Mutating a nanobody against 2-hydroxychromene-2-carboxylate isomerase

The nanobody in this exercise covers a mostly helical surface of 2-hydroxychromene-2-carboxylate isomerase from Alphaproteobacteria, where charged side chains lie beside nonpolar ones. All structures and binding outcomes described here come from computation rather than experiment.

Target sequence: MSNPVLFYFDFSSPYGYFAAQKIDETVADFGRRVTWKPIMLGAAMKETGNVLLVDQPIKGDYCRRDWNRLARYMEVPWTMPDKFPIATLAAARAFYWLDDGDPALARKFADAAFHAYFGEGTDITEAETVADIAEPLGVDRDALLTAVQDPAIKERLKIETTQALEAGVFGSPFVIIDGEPFWGSDRLWMIRRWLKSGGW

Starting nanobody: QVQLAESGGGLVQPGGSLRLSCSASGGFSGFFILGWYRQAPGKQRELVASILNDPKGFTNYADSVKGRFTISRDNVEKRVYLEMNNLKPEDTAVYYCNAIRKLKHYWGQGTQVTVSS

In silico complex, binder last:
Amino acid sequence: MSNPVLFYFDFSSPYGYFAAQKIDETVADFGRRVTWKPIMLGAAMKETGNVLLVDQPIKGDYCRRDWNRLARYMEVPWTMPDKFPIATLAAARAFYWLDDGDPALARKFADAAFHAYFGEGTDITEAETVADIAEPLGVDRDALLTAVQDPAIKERLKIETTQALEAGVFGSPFVIIDGEPFWGSDRLWMIRRWLKSGGW
Amino acid sequence: QVQLAESGGGLVQPGGSLRLSCSASGGFSGFFILGWYRQAPGKQRELVASILNDPKGFTNYADSVKGRFTISRDNVEKRVYLEMNNLKPEDTAVYYCNAIRKLKHYWGQGTQVTVSS
Repeated sequence: MSNPVLFYFDFSSPYGYFAAQKIDETVADFGRRVTWKPIMLGAAMKETGNVLLVDQPIKGDYCRRDWNRLARYMEVPWTMPDKFPIATLAAARAFYWLDDGDPALARKFADAAFHAYFGEGTDITEAETVADIAEPLGVDRDALLTAVQDPAIKERLKIETTQALEAGVFGSPFVIIDGEPFWGSDRLWMIRRWLKSGGW
Repeated sequence: QVQLAESGGGLVQPGGSLRLSCSASGGFSGFFILGWYRQAPGKQRELVASILNDPKGFTNYADSVKGRFTISRDNVEKRVYLEMNNLKPEDTAVYYCNAIRKLKHYWGQGTQVTVSS
């Protein structure tokens, strides 16, 4: 029996959005399942001292060009949000609340939240907006709004973020397979080969 | 201005089937969540089914219709369908097509479905 594949991401991560499009199918061919783990990348970067690539002069220009061409290549919707990056506390909390009760629904919500933010350019900072995203998926609006303020759910997100840092996660997306780390959406081809061969 | 148009409603006996269809002026490109809602007299409008308009195509169904109804889309014909099987009198309602873009809901005018013995 294989351990789950851990997919760490921040909802405010463009490369996280692109990896999210493919990660489930990437590992499913090999009988593996993905556990999705939204984390607060800003908190992770503060603790490690890293600077976002998008905030660097030359590297930021490269990233914006790369996101545009990835979207064209992958044929996924892409609208660079006017507000970027943003704090995605409400979305991450909603994910964990849904995941406790219905992991499949949480996965659908994550897809919708990523789409709202990077597909359509909608600012998803506010809990009311998160509820607007989730409601057409059959989620009770008032229950979600209550849950994202629940101290236990807030603590769950903090614990998951801290555990990601302790496991060596330093960016988004970050995939851990049987203890082996893969950083970046440009590693999905390597993940496939790693699973096929058993590693090298 | 986006306009949604439903068709396929009507009168049917219990246990029967209907297929609702919805079209959008200009198609559904750019809408992320497509769905069907219904409203019985004196009741609030409720979600029946939804589908994410991306390659994954995830669907969601109200508990009351799971196993009997199927939402689908046809990107070539630019339509959204609701296949309704094993219809019950409780399914009697006006059915509305819904499409969501940038969190704004667009609605059709509705089509009546009546299930009577």

Residues are numbered sequentially along each chain, not by an antibody scheme. Of the nanobody's binding loops, CDR1 initially lies against the target's Ala112, His115 and Pro136, CDR2 reaches Gln21, Lys108 and Pro136, and CDR3 meets Glu120, Thr122, Ile133 and Pro136. Each candidate is made by mutating the parent, the best nanobody so far, and is compared with it.

The first candidate carries Leu103Thr in CDR3, where the leucine rests against the target's Thr122 and Ile133. It ranks far worse and is discarded. The threonine cannot be placed reliably in the model, so a loss of nonpolar contact from the shorter, more polar side chain is only a guess.

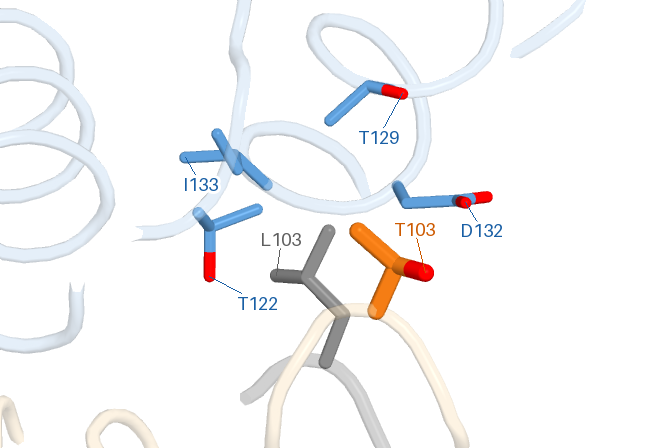
Leu103Thr is shown with the old side chain in gray, the new one in orange, and target residues Thr122, Thr129, Asp132 and Ile133 in blue. Each close-up shows one of several predicted models, with close polar atoms joined by dashes; only those that persist from model to model count as bonds in the text.

Phe32Tyr + Phe58Trp changes a CDR1 ring lying on the target's Ala112 and His115 and a CDR2 ring lying on its Lys108. The modelled interaction gets stronger, and this becomes the parent. Tyr32 keeps the old contacts and adds a hydrogen bond to the Ala112 backbone, while the broader Trp58 spans the target's Arg107, Lys108 and Asp111. Nanobody Asp54 no longer sits near the like-charged Asp111, and nanobody Lys56 leaves the target's Ala20 and Gln21. Either new ring could explain the gain.

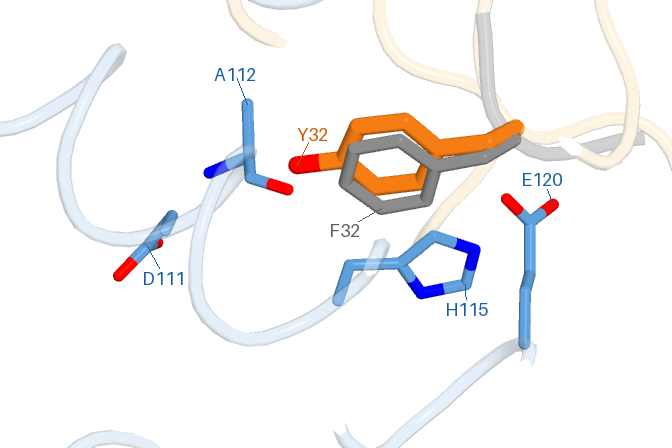
Phe32Tyr is shown with target residues Asp111, Ala112, His115 and Glu120.

Tyr32Asn + Ile100Thr replaces that tyrosine, along with a CDR3 isoleucine that contacts the target's Pro136. The candidate ranks far worse. Asn32 hydrogen-bonds to the target's His115 and touches Glu120 but gives up Ala112, and Thr100 leaves Pro136. New hydrogen bonds form elsewhere, yet they probably cannot make up for the packing lost with two smaller, polar side chains.

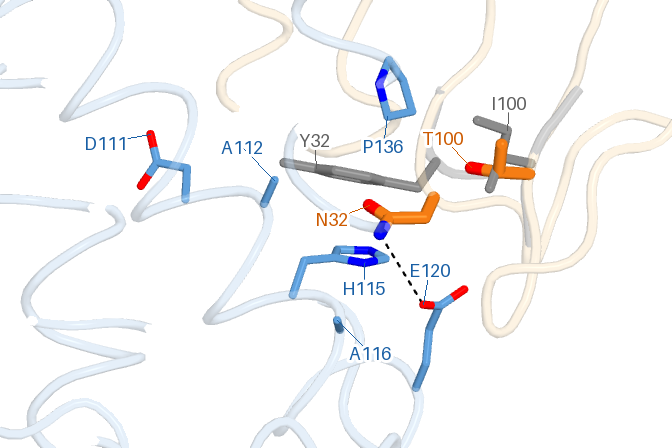
Tyr32Asn + Ile100Thr is shown with target residues Asp111, Ala112, His115, Ala116, Glu120 and Pro136.

Lys56Arg alters a CDR2 lysine that, in the current parent, forms a salt bridge with the target's Asp111. It ranks better and is carried forward. Arg56 keeps the bridge, and nanobody Tyr32 gains a hydrogen bond to Asp111. Arginine's longer reach and flat, charged end may let the two residues share the aspartate more easily.

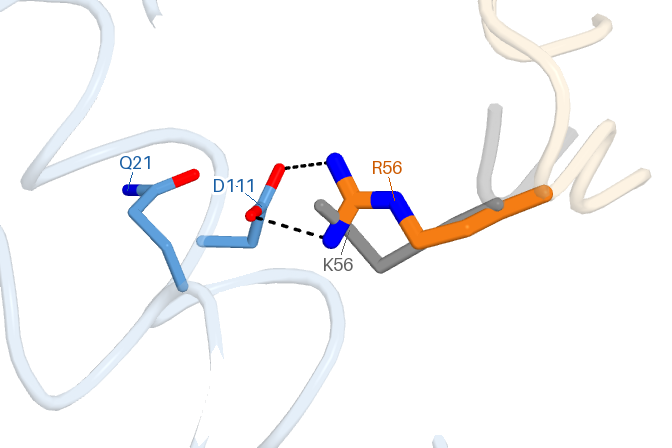
Lys56Arg is shown with target residues Gln21 and Asp111.

Next comes Tyr32Thr + Thr59Ser. The tyrosine now engages the target's Asp111, Ala112 and His115, and Thr59 in CDR2 bonds through its backbone to the target's Lys108. The modelled interaction gets much weaker. Thr32 touches His115 and hydrogen-bonds to the target's Glu120, but loses Asp111 and Ala112. Because Ser59 preserves the backbone bond, position 32 is the likelier cause.

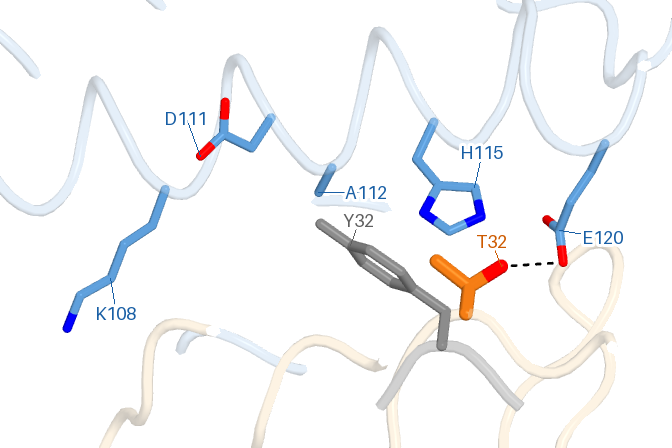
Tyr32Thr is shown with target residues Lys108, Asp111, Ala112, His115 and Glu120.

Leu103Tyr puts an aromatic ring where the leucine meets the target's Thr122 and Ile133. This ranks far worse than the parent. Tyr103 contacts the target's Thr122, Thr129 and Asp132 and forms hydrogen bonds with Asp132 and, through its backbone, Glu120. However, it leaves Ile133, and nanobody Lys102 stops packing against Glu120. Added polar contacts, which must compete with water, may be a poor trade for a snug nonpolar fit.

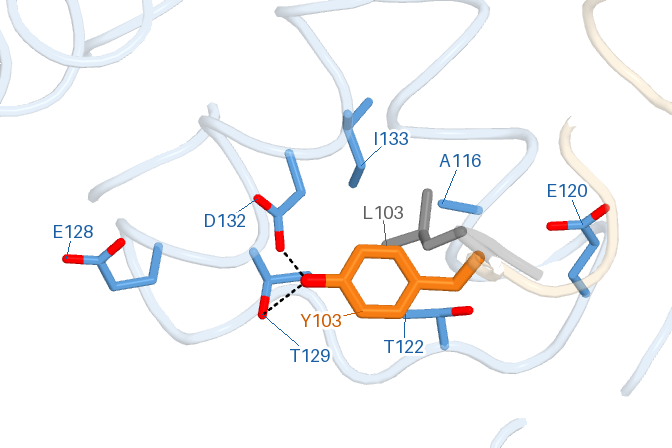
Leu103Tyr is shown with target residues including Glu120, Thr122, Thr129, Asp132 and Ile133.

Leu103Phe tries a ring without the hydroxyl in the same spot beside Thr122 and Ile133. The modelled interaction again gets much weaker. The placement of the phenylalanine is too uncertain for contacts to explain this, though the result suggests that being hydrophobic is not enough here.

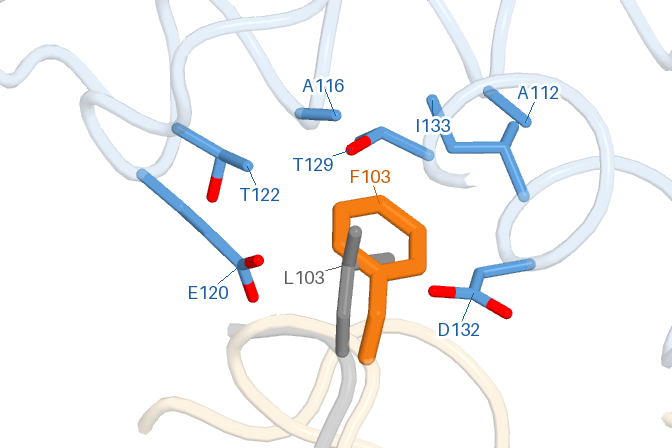
Leu103Phe is shown with target residues including Glu120, Thr122, Thr129, Asp132 and Ile133.

In CDR2, Pro55Ser + Arg56Ser replaces a proline with no consistent target contact and the arginine paired with the target's Asp111. The ranking is essentially unchanged, so the parent stays. Ser55 makes no lasting contact either, and Ser56 only grazes the target's Lys108. The salt bridge and Tyr32's bond to Asp111 disappear, but nanobody Trp58 picks up the target's Leu105 and Leu137, which may compensate.

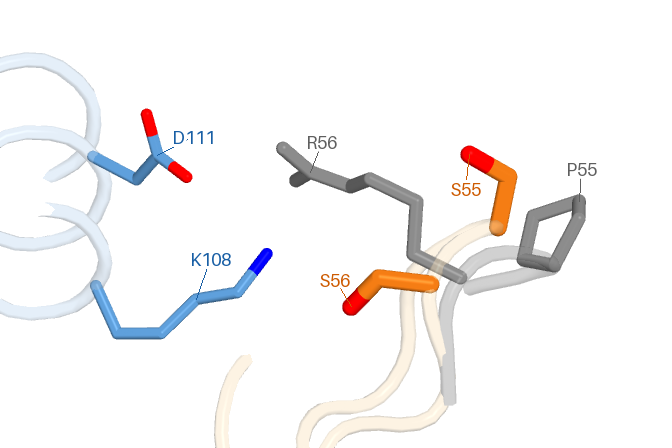
Pro55Ser + Arg56Ser is shown with target residues Lys108 and Asp111.

Tyr32His + Arg101Thr changes the tyrosine on the target's Asp111, Ala112 and His115, and a CDR3 arginine that brushes its Glu120. The candidate ranks about level with the parent and is not kept. His32 retains only His115, and Thr101 remains marginal. Tyr37 in the nanobody framework gains packing and a hydrogen bond with the target's Glu135, possibly offsetting the losses.

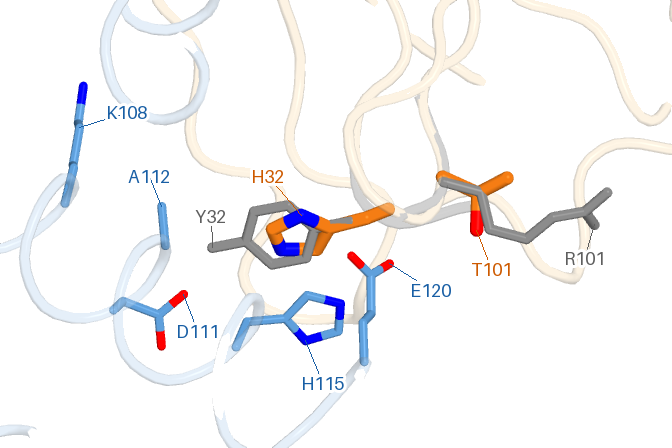
Tyr32His + Arg101Thr is shown with target residues Lys108, Asp111, Ala112, His115 and Glu120.

Tyr32Phe restores the starting residue where tyrosine hydrogen-bonds to the target's Asp111 and Ala112 backbone. The modelled interaction gets much weaker. Phe32 still lies against Ala112 and His115, but the hydrogen bonds go and nothing replaces them. Since the hydroxyl is the only chemical difference, its bonds very likely matter in this parent.

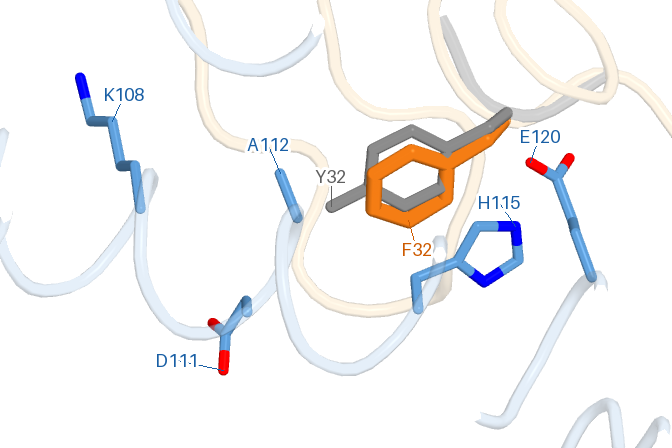
Tyr32Phe is shown with target residues Lys108, Asp111, Ala112, His115 and Glu120.

Ser50Leu + Leu103Val alters a CDR2 serine bonded to the backbone of the target's Pro136, plus the leucine on its Thr122 and Ile133. The pair ranks far worse. Val103 keeps both contacts and adds the target's Asp132. Leu50 reaches the target's Leu137 but loses the hydrogen bond, and nanobody Ile33 and Leu47 come away from Pro136. Crowding at position 50 is plausible, although the valine may contribute.

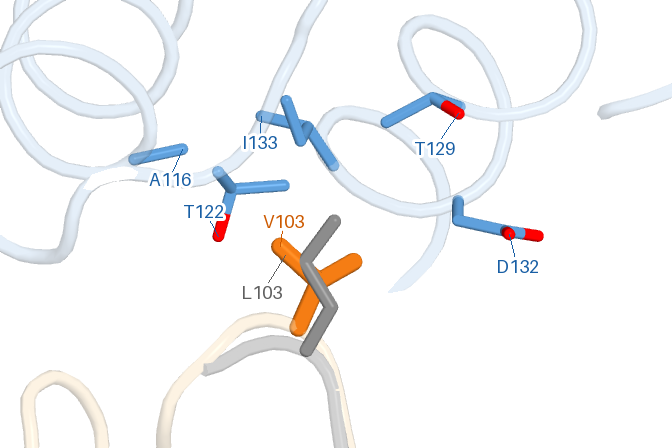
Leu103Val is shown with target residues Ala116, Thr122, Thr129, Asp132 and Ile133.

Trp58Phe returns to the starting ring where tryptophan currently covers the target's Lys108 and Asp111. The result is a much weaker modelled interaction. Phe58 touches Lys108 alone, and nanobody Tyr32 bonds to the backbone of Asp111 instead of its side chain. The larger ring seems to help both by covering the aspartate and by supporting the contacts around it.

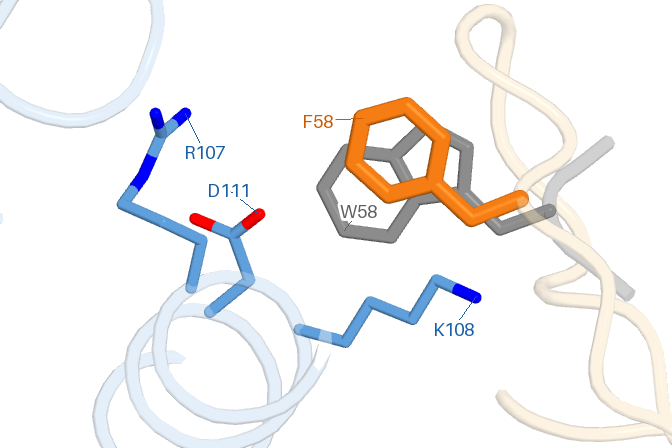
Trp58Phe is shown with target residues Arg107, Lys108 and Asp111.

Ile33Val + Lys102Trp changes a CDR1 isoleucine on the target's Pro136 and a CDR3 lysine that holds its Glu120 by packing and a backbone hydrogen bond. This candidate ranks far worse. Trp102 preserves both interactions, while the shorter Val33 hardly reaches Pro136. Looser packing there, or the removal of a positive charge beside the glutamate, could be responsible.

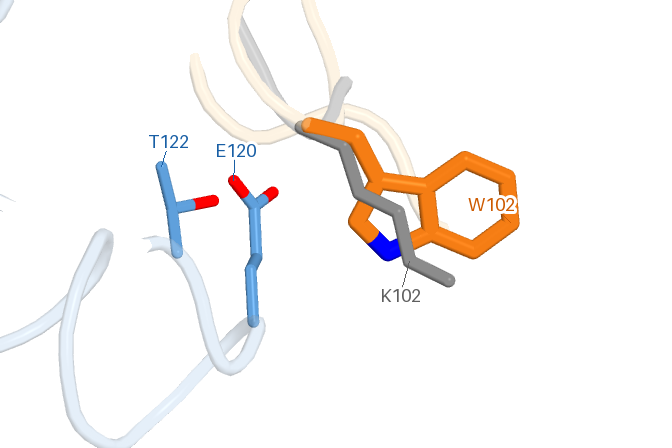
Lys102Trp is shown with target residues Glu120 and Thr122.

Leu52Phe + Asp54Asn lies in CDR2, where the leucine skims the target's Asp111 and the aspartate has no stable partner. The modelled interaction gets stronger, making this the new parent. Phe52 nestles against the target's Lys108, Asp111, Ala112 and Leu137, Asn54 hydrogen-bonds to Asp111, and nanobody Tyr32 engages that residue more fully. The ring probably fills unused space, and a neutral amide should suit an acidic neighbor, but their shares cannot be separated.

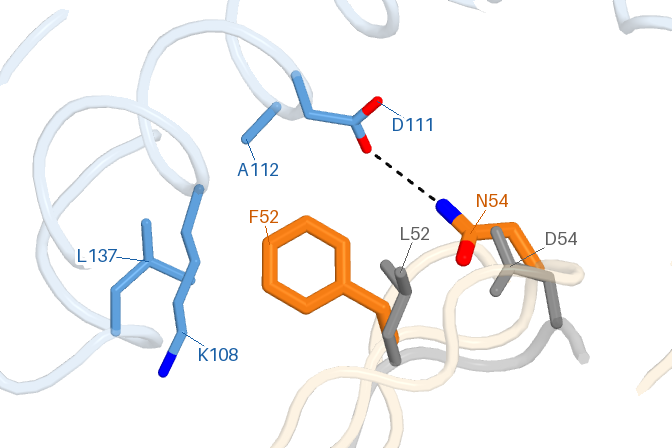
Leu52Phe + Asp54Asn is shown with target residues Lys108, Asp111, Ala112 and Leu137.

Asn54Thr + Leu103Gly replaces the asparagine bonded to the target's Asp111 and the leucine against its Thr122 and Ile133. It ranks far worse. Thr54 trades the hydrogen bond for contact with the target's His115, and Gly103, lacking a side chain, makes only glancing contacts. Both losses may count.

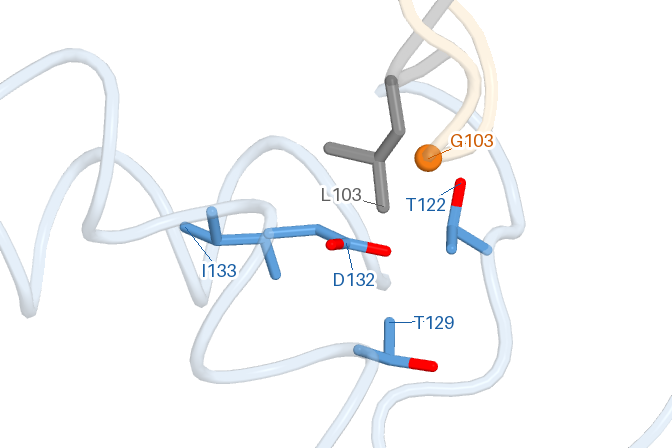
Leu103Gly is shown with target residues Thr122, Thr129, Asp132 and Ile133.

Trp58Tyr + Ile100Val changes the tryptophan, now across the target's Arg107, Lys108 and Asp111, and the isoleucine on its Pro136. The modelled interaction holds about steady, and the parent is retained. Tyr58 keeps Lys108 and Asp111, Val100 scarcely meets Pro136, and nanobody Arg56 adds packing against Asp111. Tyrosine may be tolerated because, unlike phenylalanine earlier, it still reaches the aspartate.

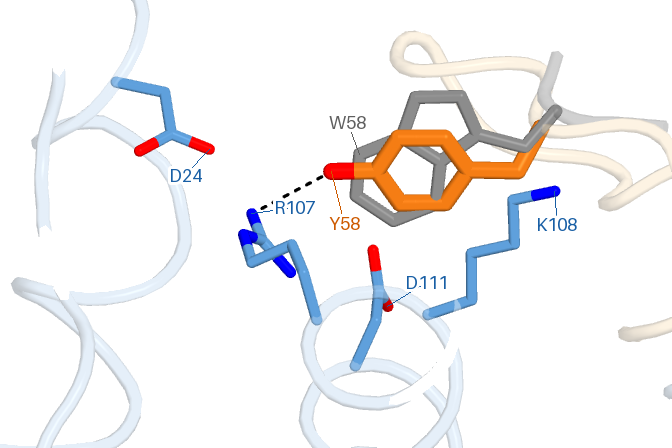
Trp58Tyr is shown with target residues Asp24, Arg107, Lys108 and Asp111.

Phe52Pro + Arg56Tyr replaces the ring among the target's Lys108, Asp111, Ala112 and Leu137, and the arginine that now links its Gln21 and Asp111. The candidate ranks far worse. Pro52 has no persistent contact, and Tyr56 only brushes the target's Lys22 and Met74. Nanobody Tyr32 and Asn54 also lose their bonds to the Asp111 side chain, suggesting that the whole cluster is disturbed, perhaps partly because proline constrains the loop.

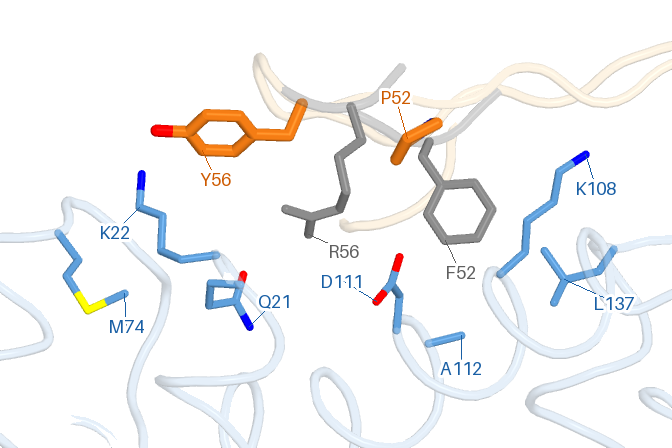
Phe52Pro + Arg56Tyr is shown with target residues Gln21, Lys22, Met74, Lys108, Asp111, Ala112 and Leu137.

The best design is therefore the parent carrying Phe32Tyr + Leu52Phe + Asp54Asn + Lys56Arg + Phe58Trp. It ranks far better than the starting nanobody, and its interface is predicted with confidence.

Final nanobody: QVQLAESGGGLVQPGGSLRLSCSASGGFSGFYILGWYRQAPGKQRELVASIFNNPRGWTNYADSVKGRFTISRDNVEKRVYLEMNNLKPEDTAVYYCNAIRKLKHYWGQGTQVTVSS

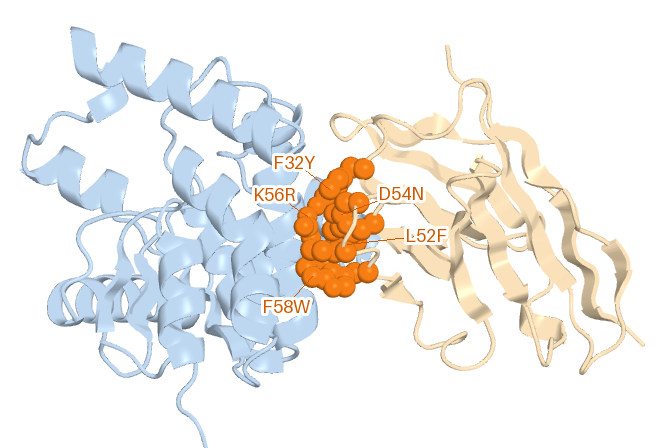
The final complex is shown with the target in pale blue, the nanobody in pale orange, and side chains that differ from the start as orange spheres.

Against this target, the predictions favor a binder that surrounds Asp111 with hydrogen-bond donors and covers the helix from Arg107 to His115 with aromatic rings. On the nanobody, that means tyrosine at 32, phenylalanine at 52 together with asparagine at 54, arginine at 56, and tryptophan at 58. His32, Ser56 and Tyr58 are each tolerated alongside another mutation, without gain.

The predictions also favor keeping the nanobody's Ile33, small polar Ser50 and a nonpolar residue at 100 around the target's Pro136, with Lys102 beside the target's Glu120, although this evidence comes from paired mutations. Position 103 is best served by leucine against the target's Thr122 and Ile133, since every candidate that replaces it ranks far worse. The changes to avoid are smaller or aromatic residues at 103, phenylalanine at 32 or 58, and probably small polar residues at 32, bulk at 50 and proline at 52.